A minibinder against an FMN-binding negative transcriptional regulator from Bacillota

The starting design was a helical minibinder of 71 residues, modelled against an FMN-binding negative transcriptional regulator from Bacillota.

Target sequence: MYIPKEFEMNDSAEITNFIRTHSFGVLFSNTEGRPVATHLPFFYDSDRNVLFAHMAKANPQWRDLDGQTGLVVFSGPHAYISPSWYGEPASVPTWNYVAVHVYGKCSVLHGQDGLDTLLKNTVQFYEPHSDLPARSNEPFYQSMMKSIVGFRIDITSIEGKAKLSQNKSLAVQERVVAQLHETGNSDAVLVSQWMQRILRTPDR

Starting design: MTFRERAERLIRRGGESDMIELSKLISNPSDEDIDALEDVLAGAGLAPFFRQVIQLLSPDNPDAIERAKAR

Here is the predicted structure of the unmutated complex.
Amino acid sequence: MYIPKEFEMNDSAEITNFIRTHSFGVLFSNTEGRPVATHLPFFYDSDRNVLFAHMAKANPQWRDLDGQTGLVVFSGPHAYISPSWYGEPASVPTWNYVAVHVYGKCSVLHGQDGLDTLLKNTVQFYEPHSDLPARSNEPFYQSMMKSIVGFRIDITSIEGKAKLSQNKSLAVQERVVAQLHETGNSDAVLVSQWMQRILRTPDR
Amino acid sequence: MTFRERAERLIRRGGESDMIELSKLISNPSDEDIDALEDVLAGAGLAPFFRQVIQLLSPDNPDAIERAKAR
């Protein structure tokens, strides 16, 4: 990802929180020179620096995952930024957005113990009040496990970008925040909230 | 065969190929399909698994998960 220095998001705690709160990512891999993509929920183990996920056995993407480098994209909000909002001449349109890109080595999980642990962790992350750990030995649960493929991504690099008009004056940034809030679009409101957090915490 | 009848048959048989077919069946479900799936699971004594069926067998359908949670 192209990341000018002023837009870099590289704090490990901030990145960990972003991945966990925007955990529905896109897995990109390669099959015979062709890019393939699947949207999936991920579980991030920051202590081991690993992403875990699963997909349906019917999805052929898993057949070529072993040993290749994959990319997972975690997307935050995005919004169009009109130069008319700047109150200054000679500006160009752009987009503000937040995203994290994760590169790593993909491996399909072998054996039921690895898959069972993955599914328990995934369920607990998305459904923290689930009683699934007590039900994991039931025949129906075991039947579901047979139709899915678990995999892991051993992370080699993480790139974070928060493009939030940080290169503009405070006056311009305040005008952009006001305009985004007025649009009523839910993503634009989320971008304005990201911008407001940066404005309240200078030197980030 | 209706969605309900197909889902009931697949859940009752419960083999690997049946769960793969169930995953395909619920890959883009309507609201009515979600209601029927919930009813079929409840009738089979599997009501506690309703959220997990969607979460595990259809992990790339965030709208389906949200609809199940709204019930």

The binder's second and fourth helices gathered M19, F49, V53 and L56 around a largely nonpolar patch that included the target's F140 and M144. The loop after the fourth helix lay against the target's strands, and binder E16, R51 and K69 formed salt bridges. All structures, and all judgements of whether an edit helped or hurt, came from computation rather than measurement.

1. The first trial combined D60→V/K69→R. Loop residue D60 had grazed the target's F24 and H39, while K69, in the fifth helix, had paired with target E127. The prediction read as a large loss in affinity. No reliable pose emerged, and the blame could not be assigned to either edit.

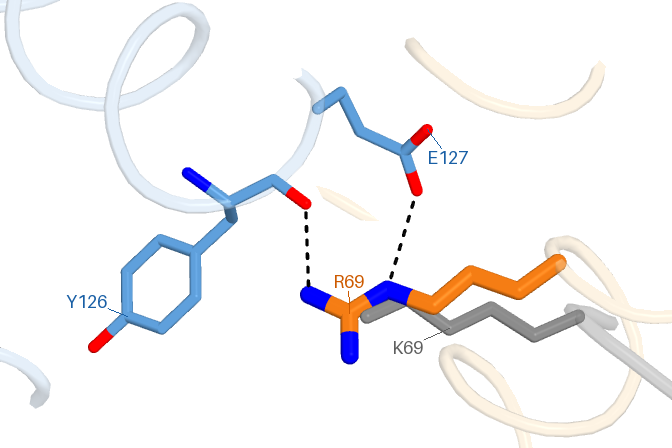
K69→R is shown near target Y126 and E127, with the old side chain gray, the new one orange and target residues blue. In every panel, a dashed line is a polar contact in that particular model; a bond that most other predictions lack is treated as absent in the text.

2. The edit L57→I altered a fourth-helix leucine that had rested on the target's M144. The model suggested that this left affinity far lower than before. The variant could not be placed with confidence. Isoleucine branches closer to the backbone, which may have suited neither the helix nor the available space.

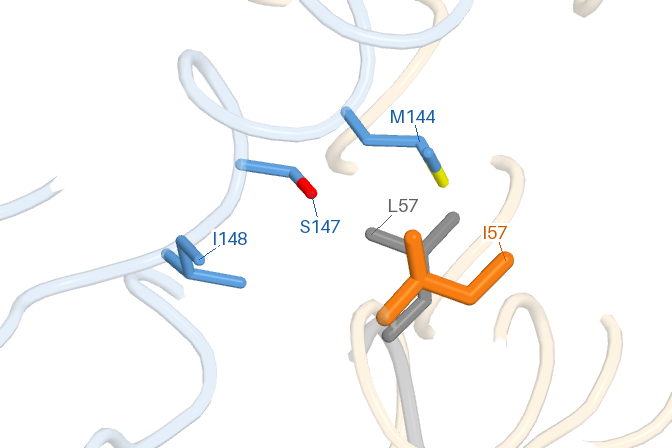
L57→I is shown with target M144, S147 and I148.

3. The edit M19→A shortened a second-helix side chain that had lain across the target's F140, S143 and M144. Taken alone, the variant was predicted to bind much less tightly than the current lead, still the starting design. Its pose was uncertain, plausibly because alanine left the nonpolar patch uncovered.

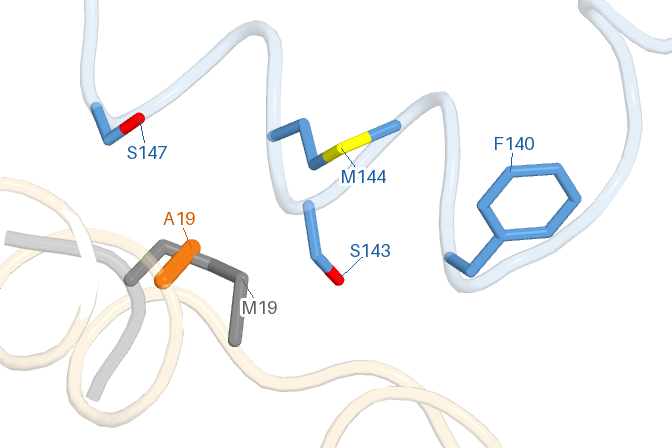
M19→A is shown with target F140, S143, M144 and S147.

4. The neighbouring edit I20→S replaced a residue that had leaned on the target's K57 and S147. The computed verdict: a much worse binder. No dependable pose was found. A small polar serine probably could not replace isoleucine's packing against the lysine's hydrocarbon stem.

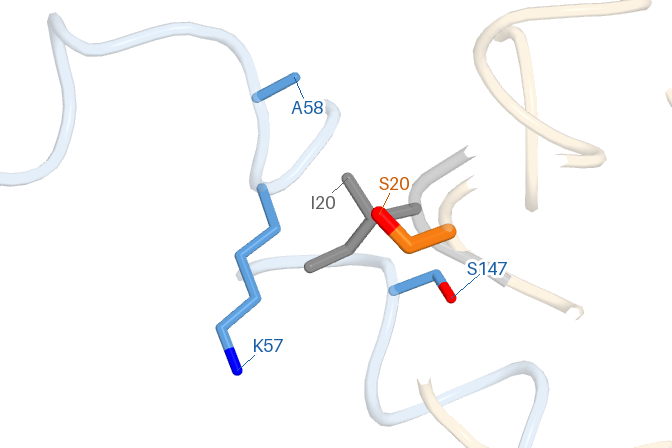
I20→S is shown with target K57, A58 and S147.

5. The edit F49→M removed a fourth-helix ring that had nestled among the target's L132, R135, E138, F140, Y141 and M144. The predicted affinity trailed that of the current lead. Methionine kept only the contacts with F140 and Y141, suggesting that a flexible nonpolar chain filled this broad site less well than a flat ring.

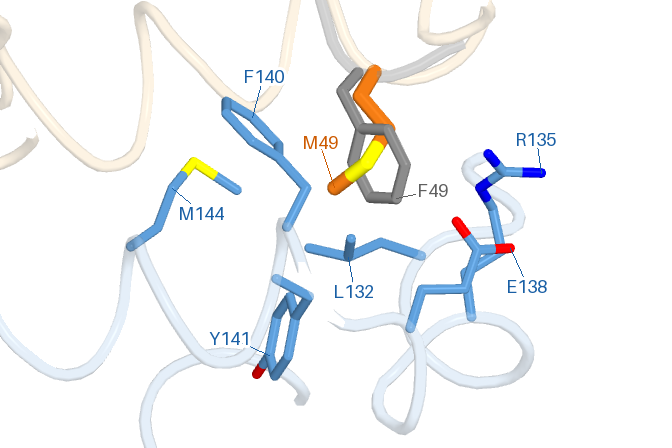
F49→M is shown with target L132, R135, E138, F140, Y141 and M144.

6. The next trial joined Q55→F/D60→S. Q55, in the fourth helix, had only brushed the target's H54, T122, V123, Y126 and E127, and D60 had skimmed its F24 and H39. The calculation pointed to a gain in affinity, and the pair became the current lead. F55 packed against target P41, H54, T122, V123 and Y126 and made a backbone hydrogen bond to H54, while S60 hydrogen-bonded to the backbone of target H39. The ring apparently filled an underused pocket as serine secured the loop, though this trial could not divide the credit.

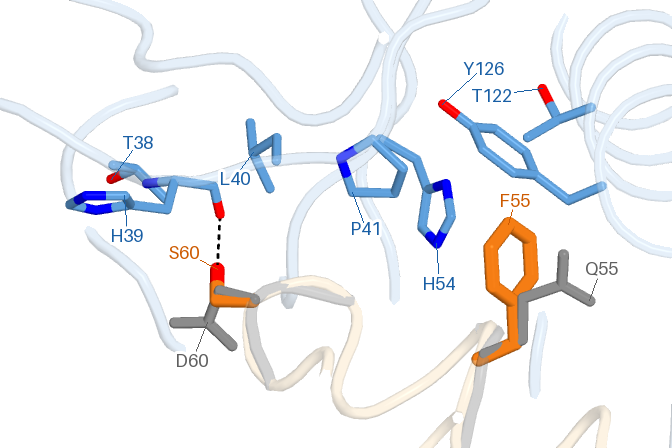
Q55→F/D60→S is shown with target T38, H39, L40, P41, H54, T122 and Y126.

7. The edit P59→W enlarged a loop residue that had sat against the target's L40, P41 and H54. According to the model, affinity fell far below that of the current lead. Tryptophan gave up L40, reached T122 and Y126 and hydrogen-bonded to the H54 backbone, and binder K69 regained its salt bridge. Binder F55, however, lost its hold on P41 and H54, so the two rings probably competed for one pocket.

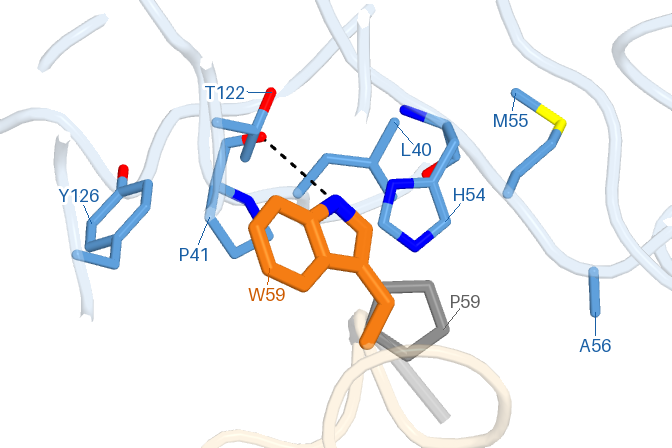
P59→W is shown with target L40, P41, H54, M55, A56, T122 and Y126.

8. M19→A was tried again, now on the lead carrying F55 and S60, where methionine still touched the target's F140, S143 and M144. This variant was expected to bind far more weakly than the current lead. Alanine scarcely reached target S143 and S147, and binder I20 slipped off target K57, as though the second helix had lost a support.

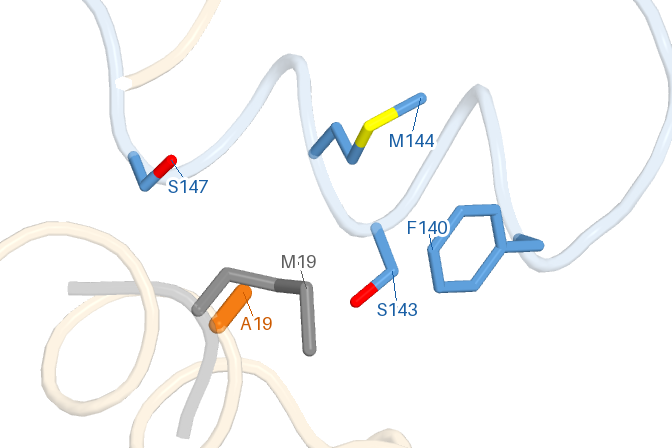
M19→A is shown with target F140, S143, M144 and S147.

9. The edit F49→E put a charge where the ring had met the target's L132, R135, E138, F140 and Y141. The modelled result: a far poorer binder. Glutamate bridged to target R135, hydrogen-bonded to S130 and touched Y141, but it lay near the like-charged D131, and binder P48 lost its packing on R135. The polar bonds seemingly could not repay the lost nonpolar surface, which methionine had partly preserved.

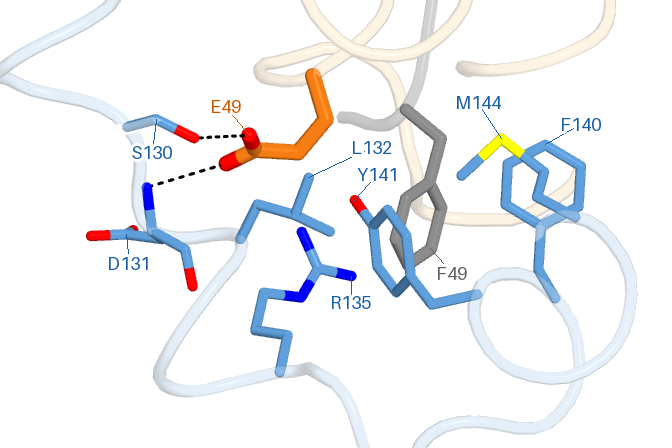
F49→E is shown with target S130, D131, L132, R135, F140, Y141 and M144.

10. The edit Q52→D changed a fourth-helix residue that had hydrogen-bonded to the target's E127 and S130 and rested on L132. The computed affinity exceeded that of the current lead, and the edit was carried forward. Aspartate kept only the L132 contact, but binder F49 recovered target M144 and binder K69 paired with target E127 again. The shorter side chain may have let its neighbours settle more favorably.

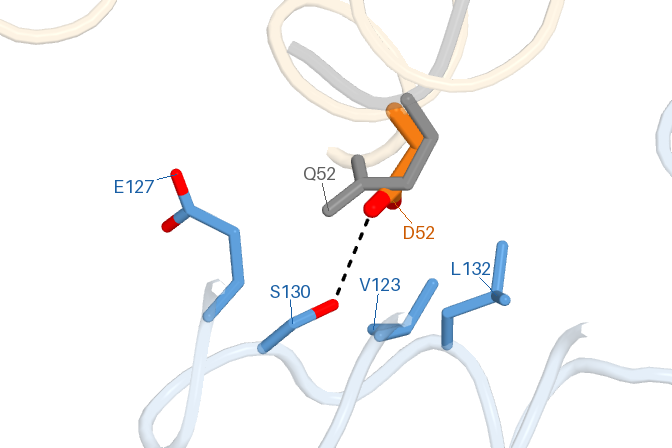
Q52→D is shown with target V123, E127, S130 and L132.

11. M19→A was then applied to the lead containing D52, in which methionine lay on the target's S143 and M144. The forecast was a steep drop in affinity. Alanine made only glancing contacts, and a backbone hydrogen bond to target S143 moved from binder G14 to G15. Binder P48 and F49 lost target R135 and E138 respectively, F49 met D131, and binder D52 approached the like-charged E127. Removing methionine appeared to shift the wider interface.

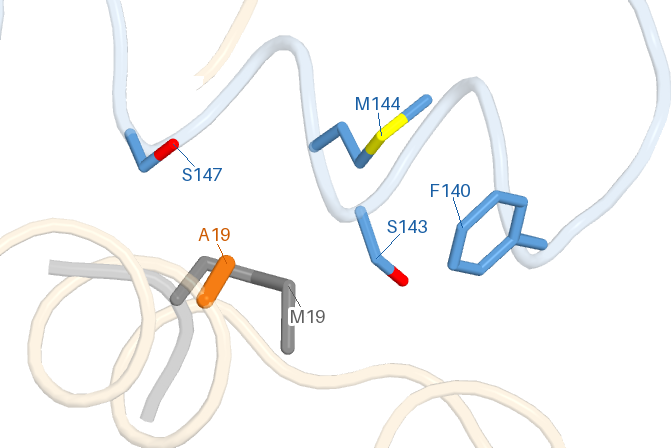
M19→A is shown with target F140, S143, M144 and S147.

12. The edit S60→D restored the original loop residue in place of the serine bonded to the target's H39 backbone. The model put affinity far lower than before. Aspartate merely skirted target F24, T38, H39 and L40, and binder F49 lost target Y141, although P59 gained target M55. This reversal isolated serine's value, which probably lay in its hydroxyl: aspartate normally cannot donate a hydrogen bond.

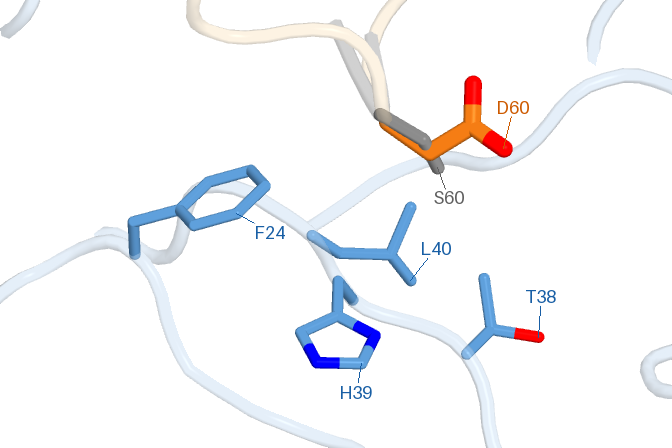
S60→D is shown with target F24, T38, H39 and L40.

13. The edit A44→R changed a third-helix position with no lasting target contact. On its own, it was predicted to bind more tightly than the current lead, which it replaced. Arginine made no lasting contact either, so the contacts did not explain the gain.

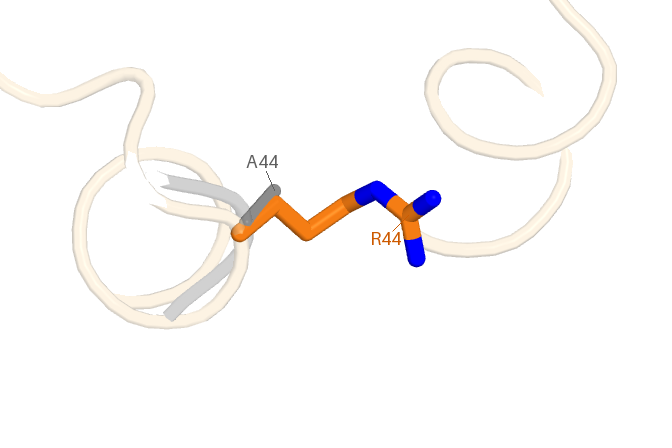
A44→R is shown with no target residue close enough to be drawn.

14. The edit F55→P removed the ring seated among the target's P41, H54, T122, V123 and Y126. The prediction: a much weaker binder. Proline retained the backbone hydrogen bond to H54 but none of the packing. Binder L56 gained target Y141, while L57 lost target I148. The emptied pocket was a likely cause, and proline may also have strained the helix.

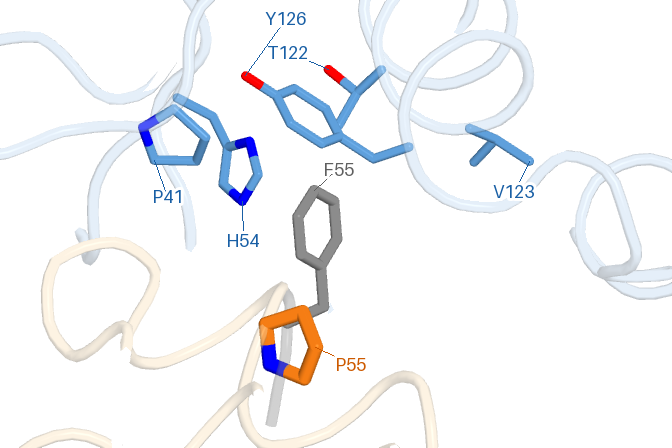
F55→P is shown with target P41, H54, T122, V123 and Y126.

15. The edit P62→F replaced a fifth-helix proline that had rested on the target's F24. The expected affinity fell far short of the current lead's. No trustworthy pose resulted. The larger ring may have crowded F24, or the turn into the helix may have needed proline's rigidity.

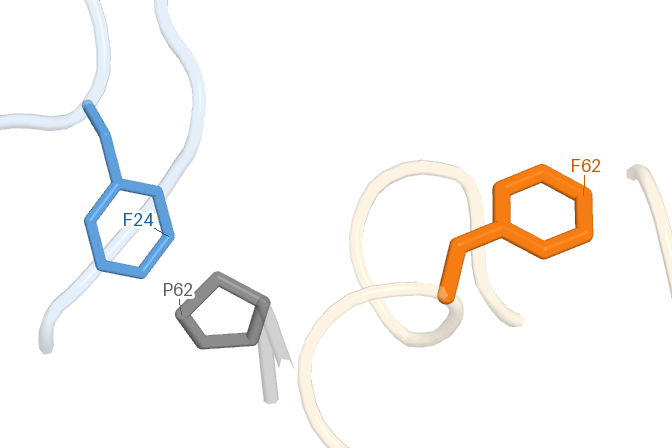
P62→F is shown laid onto the earlier design's pose, beside target F24.

16. This trial paired M19→R/S60→Y. M19 had packed against the target's S143 and M144, and S60 had bonded to its H39 backbone. The calculation indicated a large loss in affinity. The variant had no convincing pose. Either a charge on the nonpolar patch or a bulky ring in the loop could have been responsible.

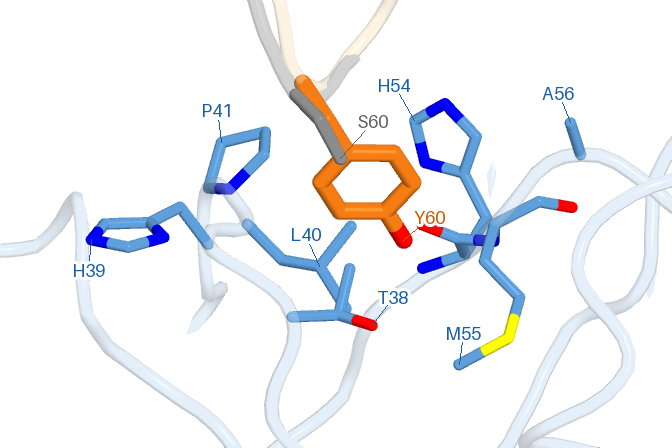
S60→Y is shown laid onto the earlier design's pose, with target T38, H39, L40, P41, H54, M55 and A56.

The best design overall came from trial 13 and carried A44→R/Q52→D/Q55→F/D60→S. It was predicted to bind far better than the start, with a confidently modelled interface in which binder D52 also formed a salt bridge with target R135.

Final design: MTFRERAERLIRRGGESDMIELSKLISNPSDEDIDALEDVLAGRGLAPFFRDVIFLLSPSNPDAIERAKAR

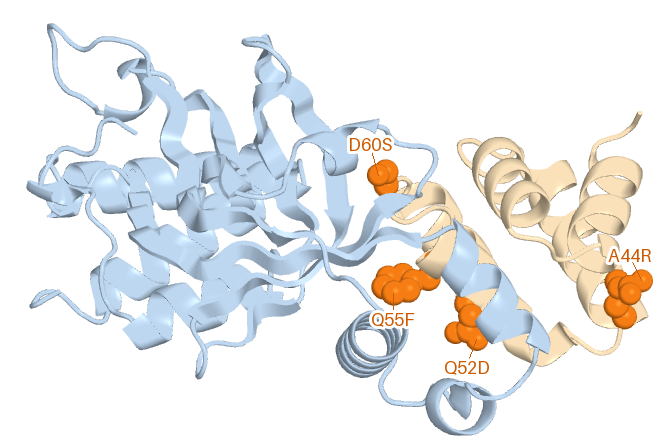
The whole final complex is shown with the target pale blue, the binder pale orange and the side chains that differ from the start as orange spheres.

The predictions favored a binder that covered the target's F140 and M144 region with well-fitted nonpolar side chains: a long methionine at 19, an aromatic ring at 49 and leucine at 57, with isoleucine at 20 alongside. They favored phenylalanine at binder position 55, in the pocket between target P41, H54 and Y126, followed by compact prolines at 59 and 62 and a small hydrogen-bond donor at 60 for the target's H39 backbone. Aspartate at 52 and, for reasons unclear, arginine at 44 were also preferred. They disfavored shrinking the binder's side chains at 19, 20 or 55, placing a negative charge at 49 or 60, branching near the backbone at 57, and adding large rings at 59 or 62.